# Shaping a minibinder against a PqqD family protein

A phenylalanine, flanked by a glutamate and an aspartate, sits in a loop of the target, a PqqD family protein from Bacillota. It belongs to a broad site of helices, strands and loops, which a 63-residue minibinder engages mainly through its N-terminal loop, first strand and two helices.

Target sequence: MEIIKRYCIKPNFVLRRIAGEYAIVPVDVESELTNAVMQPNETAAFIWQTFQQPMTEAEVVEKVKQEFDAPEEVIQNAVHRFVVESLKLRILEEKIK

Starting binder sequence: MKKLSFSLIIRRSRDFFFYIKEELEKEDLEELDDEALSRIAESILRYFEENGPDEVIVISADQ

In silico complex, binder last:
Amino acid sequence: MEIIKRYCIKPNFVLRRIAGEYAIVPVDVESELTNAVMQPNETAAFIWQTFQQPMTEAEVVEKVKQEFDAPEEVIQNAVHRFVVESLKLRILEEKIK
Amino acid sequence: MKKLSFSLIIRRSRDFFFYIKEELEKEDLEELDDEALSRIAESILRYFEENGPDEVIVISADQ
């Protein structure tokens, strides 16, 4: 049965910094292009960078805890919302069941 | 230690899918360097400034 899900940013999405702001943009013409652009702040960009390799939510939460001073529940919520929204936009994909 | 401030702005448009496809086809996708990627990102941001998104979602986890 399903136990722990791993997620990874699709290889054809890149983070760029334009005029001091971040943007996550597609670089692939395939049919799974999103109809949206994401503009993360520094924290969201860190989460994105951490998902550049297959990671569980718990593993990313741990990495965020090492860089940011916040209650664990706040960090868990931020990572979870990142995952939910990125999956809707087809920027993030599930890798392992 | 940094204070956590999570913010994610999502700008959506049905027509964006067609716009970005055309913009990517202007580039040699096998040889995208930093300059090409910056041109693409800037074009996308300008698109939403000029055309307005159909939806803007602001996600925050710092409350």

All structures here are computed, and every verdict on binding is a prediction from a modelled interface, not a measurement. Each variant is built on the working design, the best so far, and compared with it. Mutations are always in the binder.

## The second helix and the N-terminal loop

Glu42→Ala leaves the modelled interaction about the same. This position in the binder's second helix only grazes target Ile18 with either side chain, which suggests that the carboxylate adds little. The starting sequence remains the working design.

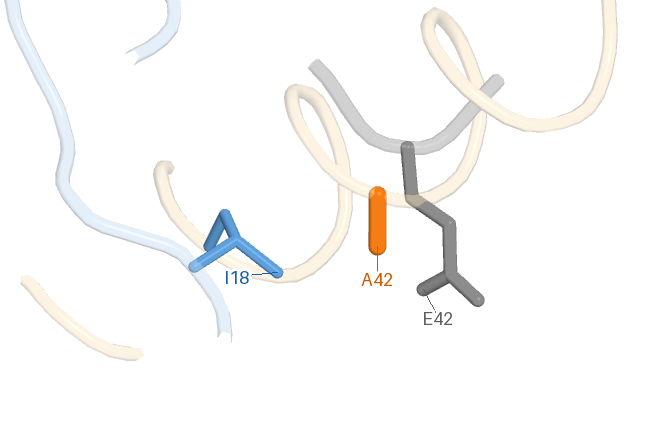
Glu42→Ala beside target Ile18, with the old side chain in gray, the new one in orange and the target in blue. In every panel, a dashed line is a polar contact in that particular model; the text follows the consensus of the predictions, so the two can differ.

With Lys2→Arg/Leu4→Phe, the modelled interaction gets stronger. Both positions lie in the N-terminal loop. Leu4 rests against target Thr43, Phe68, Ala70 and Ile75, and the larger ring keeps these neighbours while reaching Val64, Val74 and Ala78. Arg2 retains the lysine's salt bridge to target Glu42 and adds a salt bridge and a backbone hydrogen bond with Glu67.

Fuller occupation of a nonpolar pocket and better pairing with nearby acids could each contribute. Both mutations enter the working design.

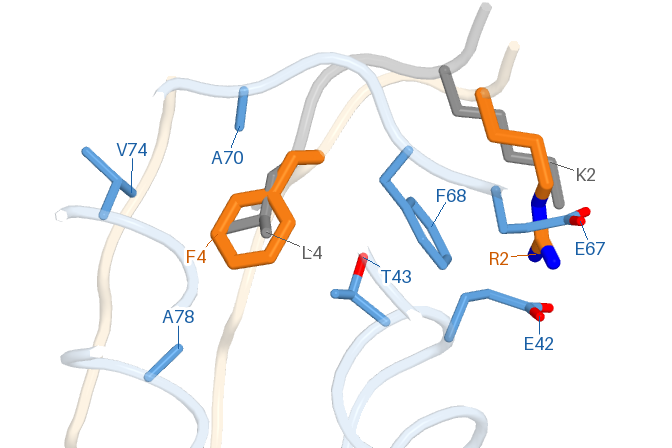
Lys2→Arg/Leu4→Phe among target Glu42, Thr43, Glu67, Phe68, Ala70, Val74 and Ala78.

Phe4→Leu/Leu32→Phe weakens the modelled interaction. The restored leucine gives up target Val64, Val74 and Ala78. In the loop between the binder's helices, Phe32 only brushes target Val27, where Leu32 sits snugly. The result fits a preference for phenylalanine at position 4, although the change at 32 may share the cost. Neither mutation is kept.

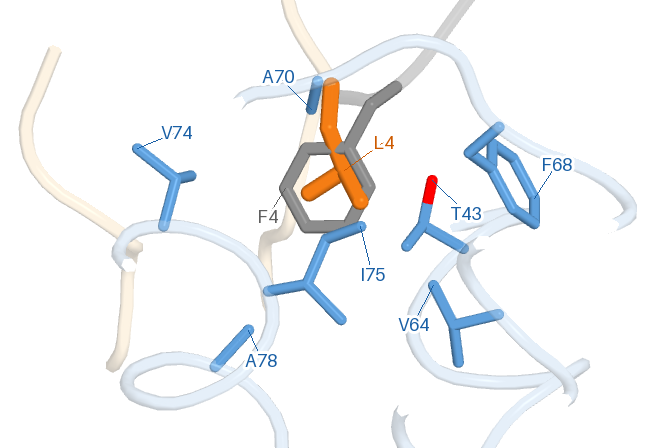
Phe4→Leu surrounded by target Thr43, Val64, Phe68, Ala70, Val74, Ile75 and Ala78.

## The first helix and its neighbours

Leu24→Glu makes the modelled interaction weaker. From the binder's first helix, Leu24 lies against target Pro26, Val27, Val29 and Leu33. Glutamate makes only glancing contact with Val27, Asp28 and Val29, and binder Leu29 and Leu32 also lose their packing there. A charged group probably suits this oily patch poorly, especially beside an aspartate. Leu24 stays.

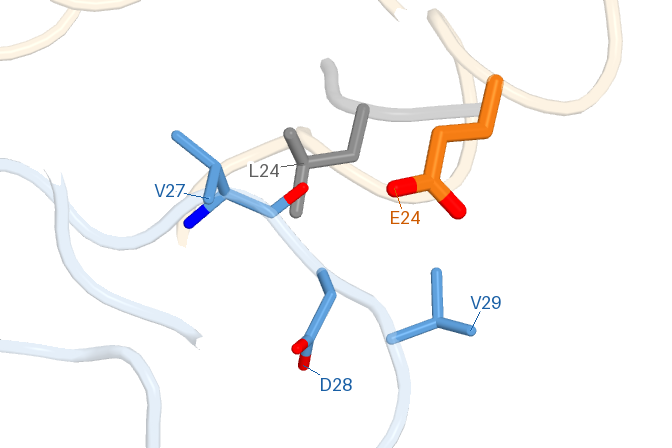
Leu24→Glu near target Val27, Asp28 and Val29, with the old binder laid onto the new pose.

After Phe16→Ser, the modelled interaction is essentially unchanged. The ring, also on the first helix, covers target Asn35 and Ala36, whereas serine forms a hydrogen bond to the backbone of Asn35. Binder Ile20 gains contact with target Thr34 and Asn35, while binder Arg12 loses its hold on Asn35. Gains and losses appear to balance, and the working design keeps Phe16.

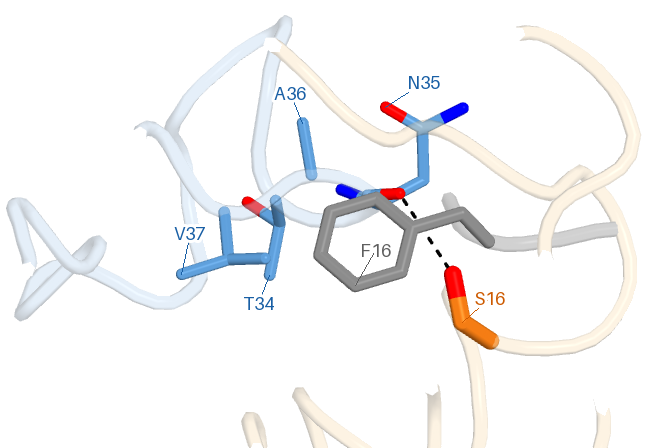
Phe16→Ser alongside target Thr34, Asn35, Ala36 and Val37.

Leu8→Phe/Glu25→Ser gives a weaker modelled interaction. On the first strand, Phe8 keeps the leucine's contacts with target Met38, Pro40 and Phe82 and adds Ile24, Gln39 and Ala44. On the first helix, Ser25 loses the glutamate's faint contact with target Val29. Meanwhile, binder Leu24 comes away from target Pro26 and Val29.

The bulkier ring may disturb packing elsewhere, but its effect cannot be separated from the serine's. Extra contacts at one position do not guarantee a better design, and both mutations are dropped.

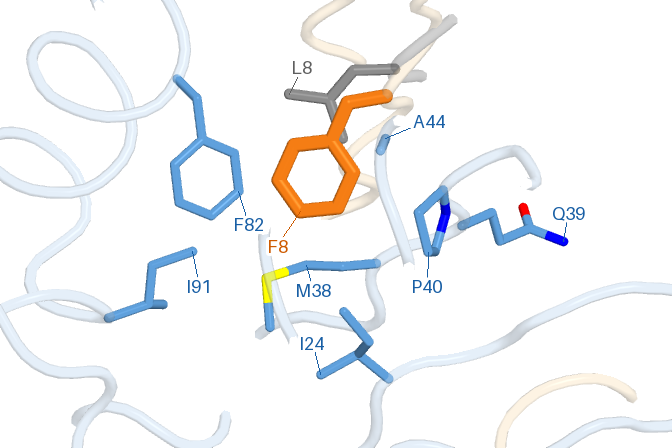
Leu8→Phe amid target Ile24, Met38, Gln39, Pro40, Ala44, Phe82 and Ile91.

Phe17→Met strengthens the modelled interaction. This first-helix residue keeps its contact with target Leu33 and now also lies against Asn35, with a backbone hydrogen bond to it. Farther away, binder Leu8 gains target Ala44. A flexible, unbranched methionine may follow the target loop more easily than a rigid ring can. Met17 is carried forward.

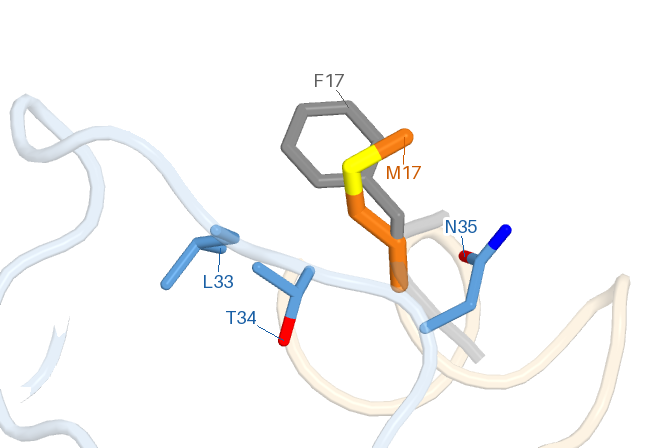
Phe17→Met next to target Leu33, Thr34 and Asn35.

Arg14→His makes no appreciable difference to the modelled interaction. In the loop before the first helix, either residue merely skims target Asn35, so there seems little to gain or lose. Arg14 remains.

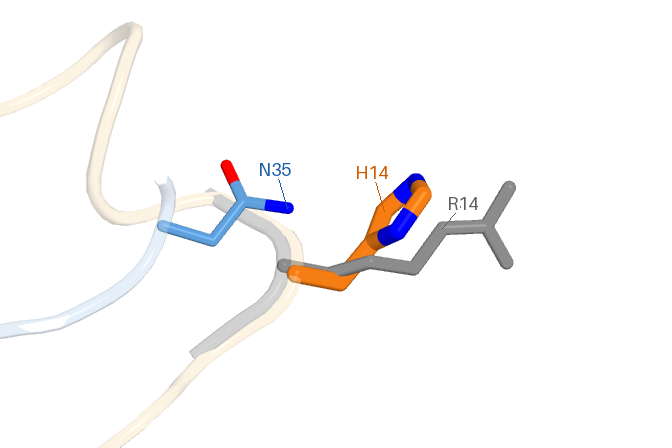
Arg14→His beside target Asn35.

## The first strand against the target's helices

With Phe6→Ile, the modelled interaction becomes much weaker. Phe6 extends from the first strand into a pocket lined by target Ala44, Ile47, Ala78 and Phe82. Isoleucine no longer reaches Ile47, and binder Met1 and Arg2 lose their packing against target Phe68. Since both side chains are hydrophobic, the likely difference lies in length and shape. The working design keeps Phe6.

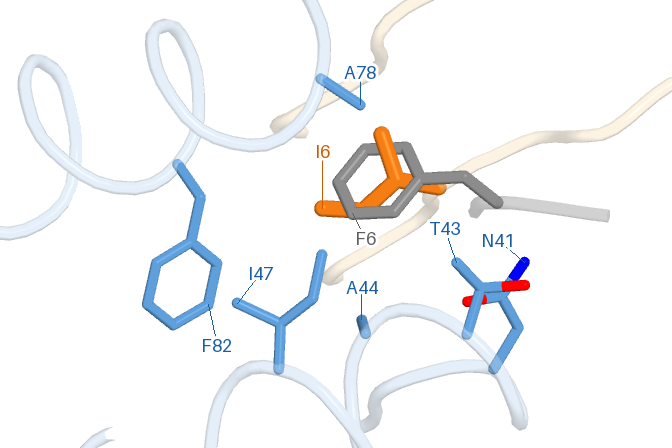
Phe6→Ile among target Asn41, Thr43, Ala44, Ile47, Ala78 and Phe82.

Phe6→Leu/Ile9→Pro also weakens the modelled interaction sharply. Leu6 picks up target Thr43 but loses Ile47 and Phe82. Farther along the strand, position 9 retains a backbone hydrogen bond with target Gln39. Proline has no amide hydrogen and restricts the backbone, so it may strain the strand pairing, though its contacts do not show this. Neither mutation is adopted.

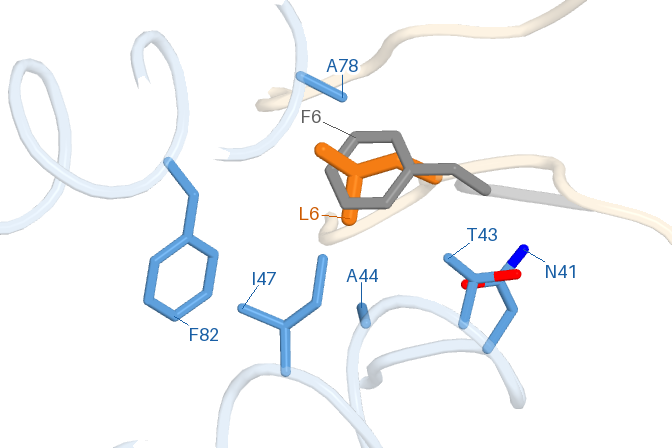
Phe6→Leu with target Asn41, Thr43, Ala44, Ile47, Ala78 and Phe82.

## The binder's helices and the pocket at position 6

Ser38→Asp yields a stronger modelled interaction. On the second helix, the serine's hydrogen bond to target Arg16 becomes a salt bridge, and the aspartate also meets target Ile18. Binder Asp34, a helical turn away, already pairs with Arg16, whose broad guanidinium group can engage neighbouring carboxylates. With no other contacts changing, charge complementarity is the likely explanation. Asp38 joins the working design.

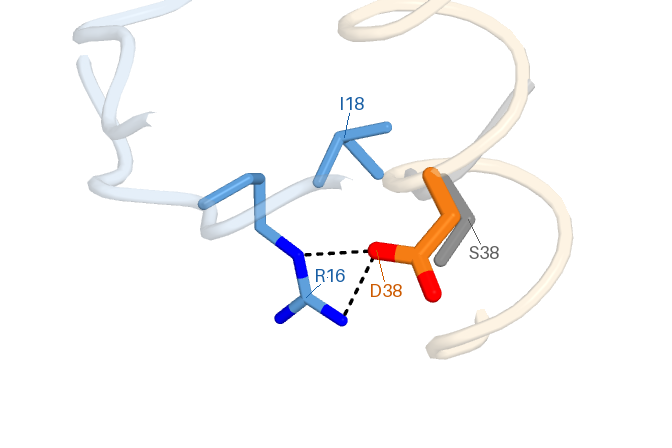
Ser38→Asp beside target Arg16 and Ile18.

For Lys3→Arg/Phe6→Leu, the modelled interaction gets weaker. Loop position 3 has only marginal contact with target Thr43 and Phe68, whichever basic residue it holds. Leu6 touches target Thr43 and Ala44 but gives up Ile47, Ala78 and Phe82, making the underfilled pocket the more plausible cause. The variant is set aside.

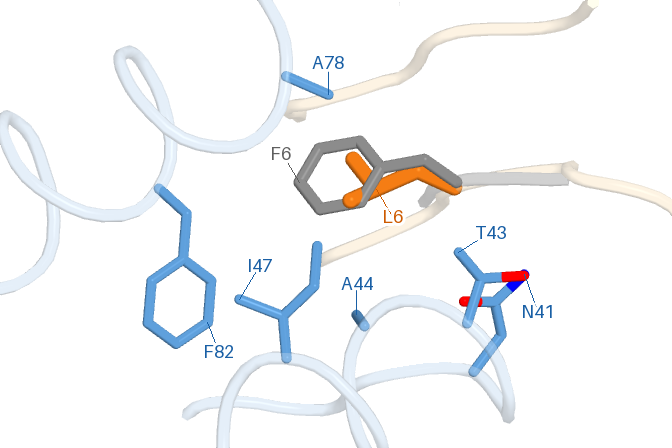
Phe6→Leu near target Thr43, Ala44, Ile47, Ala78 and Phe82.

Phe16→Lys/Leu24→Gln weakens the modelled interaction. Lys16 trades the ring's packing against target Asn35, Ala36 and Val37 for light contact with Thr34 and Asn35. Gln24 finds no lasting partner, leaving target Pro26, Val27 and Val29 without the leucine's cover.

Serine is tolerated at 16 while glutamate is costly at 24, so the loss of Leu24 is the likelier cause, though lysine may carry its own penalty. The working design is unchanged.

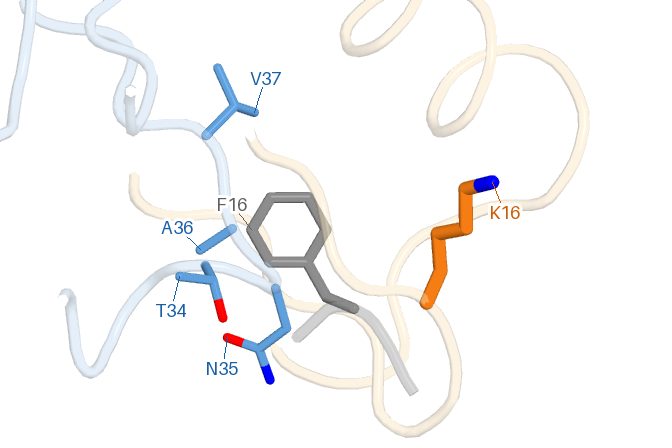
Phe16→Lys alongside target Thr34, Asn35, Ala36 and Val37.

Phe6→Leu/Ser7→Glu leaves the modelled interaction weaker. Glu7 preserves the serine's backbone hydrogen bonds and packing with target Asn41, as might be expected of a strand position that works mainly through its main chain. Leu6 again falls short of target Ile47 and Phe82, which points to the pocket. Neither mutation is retained.

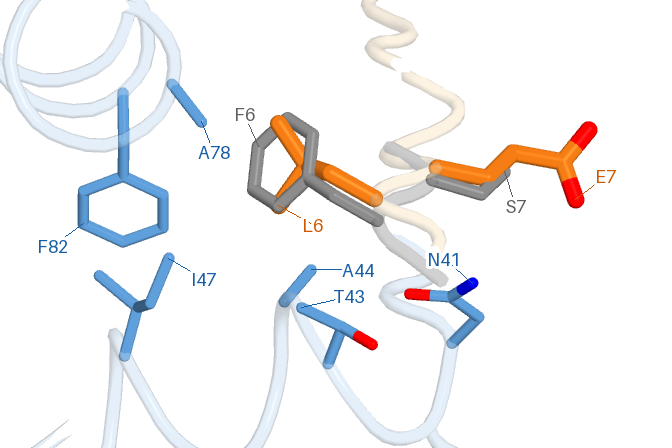
Phe6→Leu/Ser7→Glu among target Asn41, Thr43, Ala44, Ile47, Ala78 and Phe82.

Phe6→Leu alone makes the modelled interaction weaker. The leucine touches target Thr43, Ala44 and Ala78 but loses Ile47 and Phe82, and binder Leu8 separates from Ala44. This mutation is therefore sufficient to cause a predicted loss, probably because leucine lacks the ring's reach and flat aromatic face. The larger loss when it accompanies Ile9→Pro suggests that the proline adds a cost of its own. Phe6 stays.

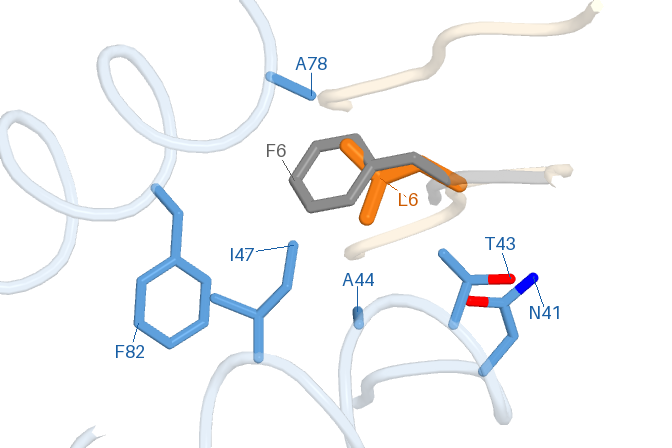
Phe6→Leu surrounded by target Asn41, Thr43, Ala44, Ile47, Ala78 and Phe82.

With Phe16→Thr/Asp38→Lys, the modelled interaction gets far weaker. Thr16 keeps target Asn35 but loses Ala36 and Val37. Lys38 forfeits the salt bridge to target Arg16 and scarcely meets Ile18. Placing a positive charge near that arginine plausibly explains much of the decline, although the threonine's share is not isolated. Both mutations are discarded.

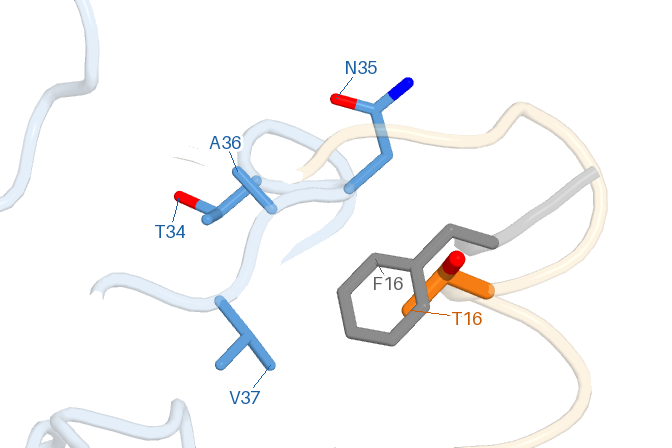
Phe16→Thr next to target Thr34, Asn35, Ala36 and Val37.

## The interface as a whole

The best design carries Lys2→Arg/Leu4→Phe/Phe17→Met/Ser38→Asp. Its modelled interaction is far stronger than that of the starting binder, and its interface is predicted with confidence.

Final binder sequence: MRKFSFSLIIRRSRDFMFYIKEELEKEDLEELDDEALDRIAESILRYFEENGPDEVIVISADQ

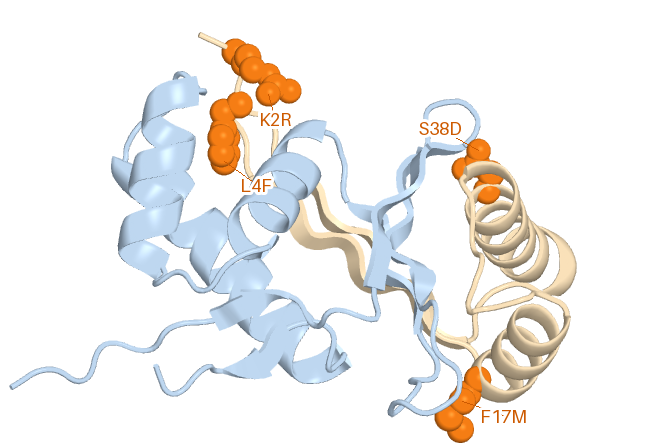
The whole final complex, with the target in pale blue, the binder in pale orange and the side chains that differ from the start as orange spheres.

The predictions favor a binder whose residues 7, 9, 11 and 13 pair through their backbones with target Asn41, Gln39, Val37 and Asn35, with large nonpolar side chains filling the pockets alongside. Phenylalanine at binder position 6 has the clearest support, reaching target Ile47 and Phe82. Phenylalanine at 4 and arginine at 2 are favored as a pair, the ring in a nonpolar pocket and the charge beside target Glu42.

On the binder's helices, the predictions favor flexible methionine at 17 against target Leu33, leucine at 24 over target Pro26, Val27 and Val29, and aspartate at 38 joining Asp34 at target Arg16. Binder positions 14, 16 and 42 each tolerate the single mutation tried alone there. They disfavor shorter aliphatic side chains at 6 and polar ones at 24. On evidence from paired mutations only, proline at 9 and a positive charge at 38 are also best avoided.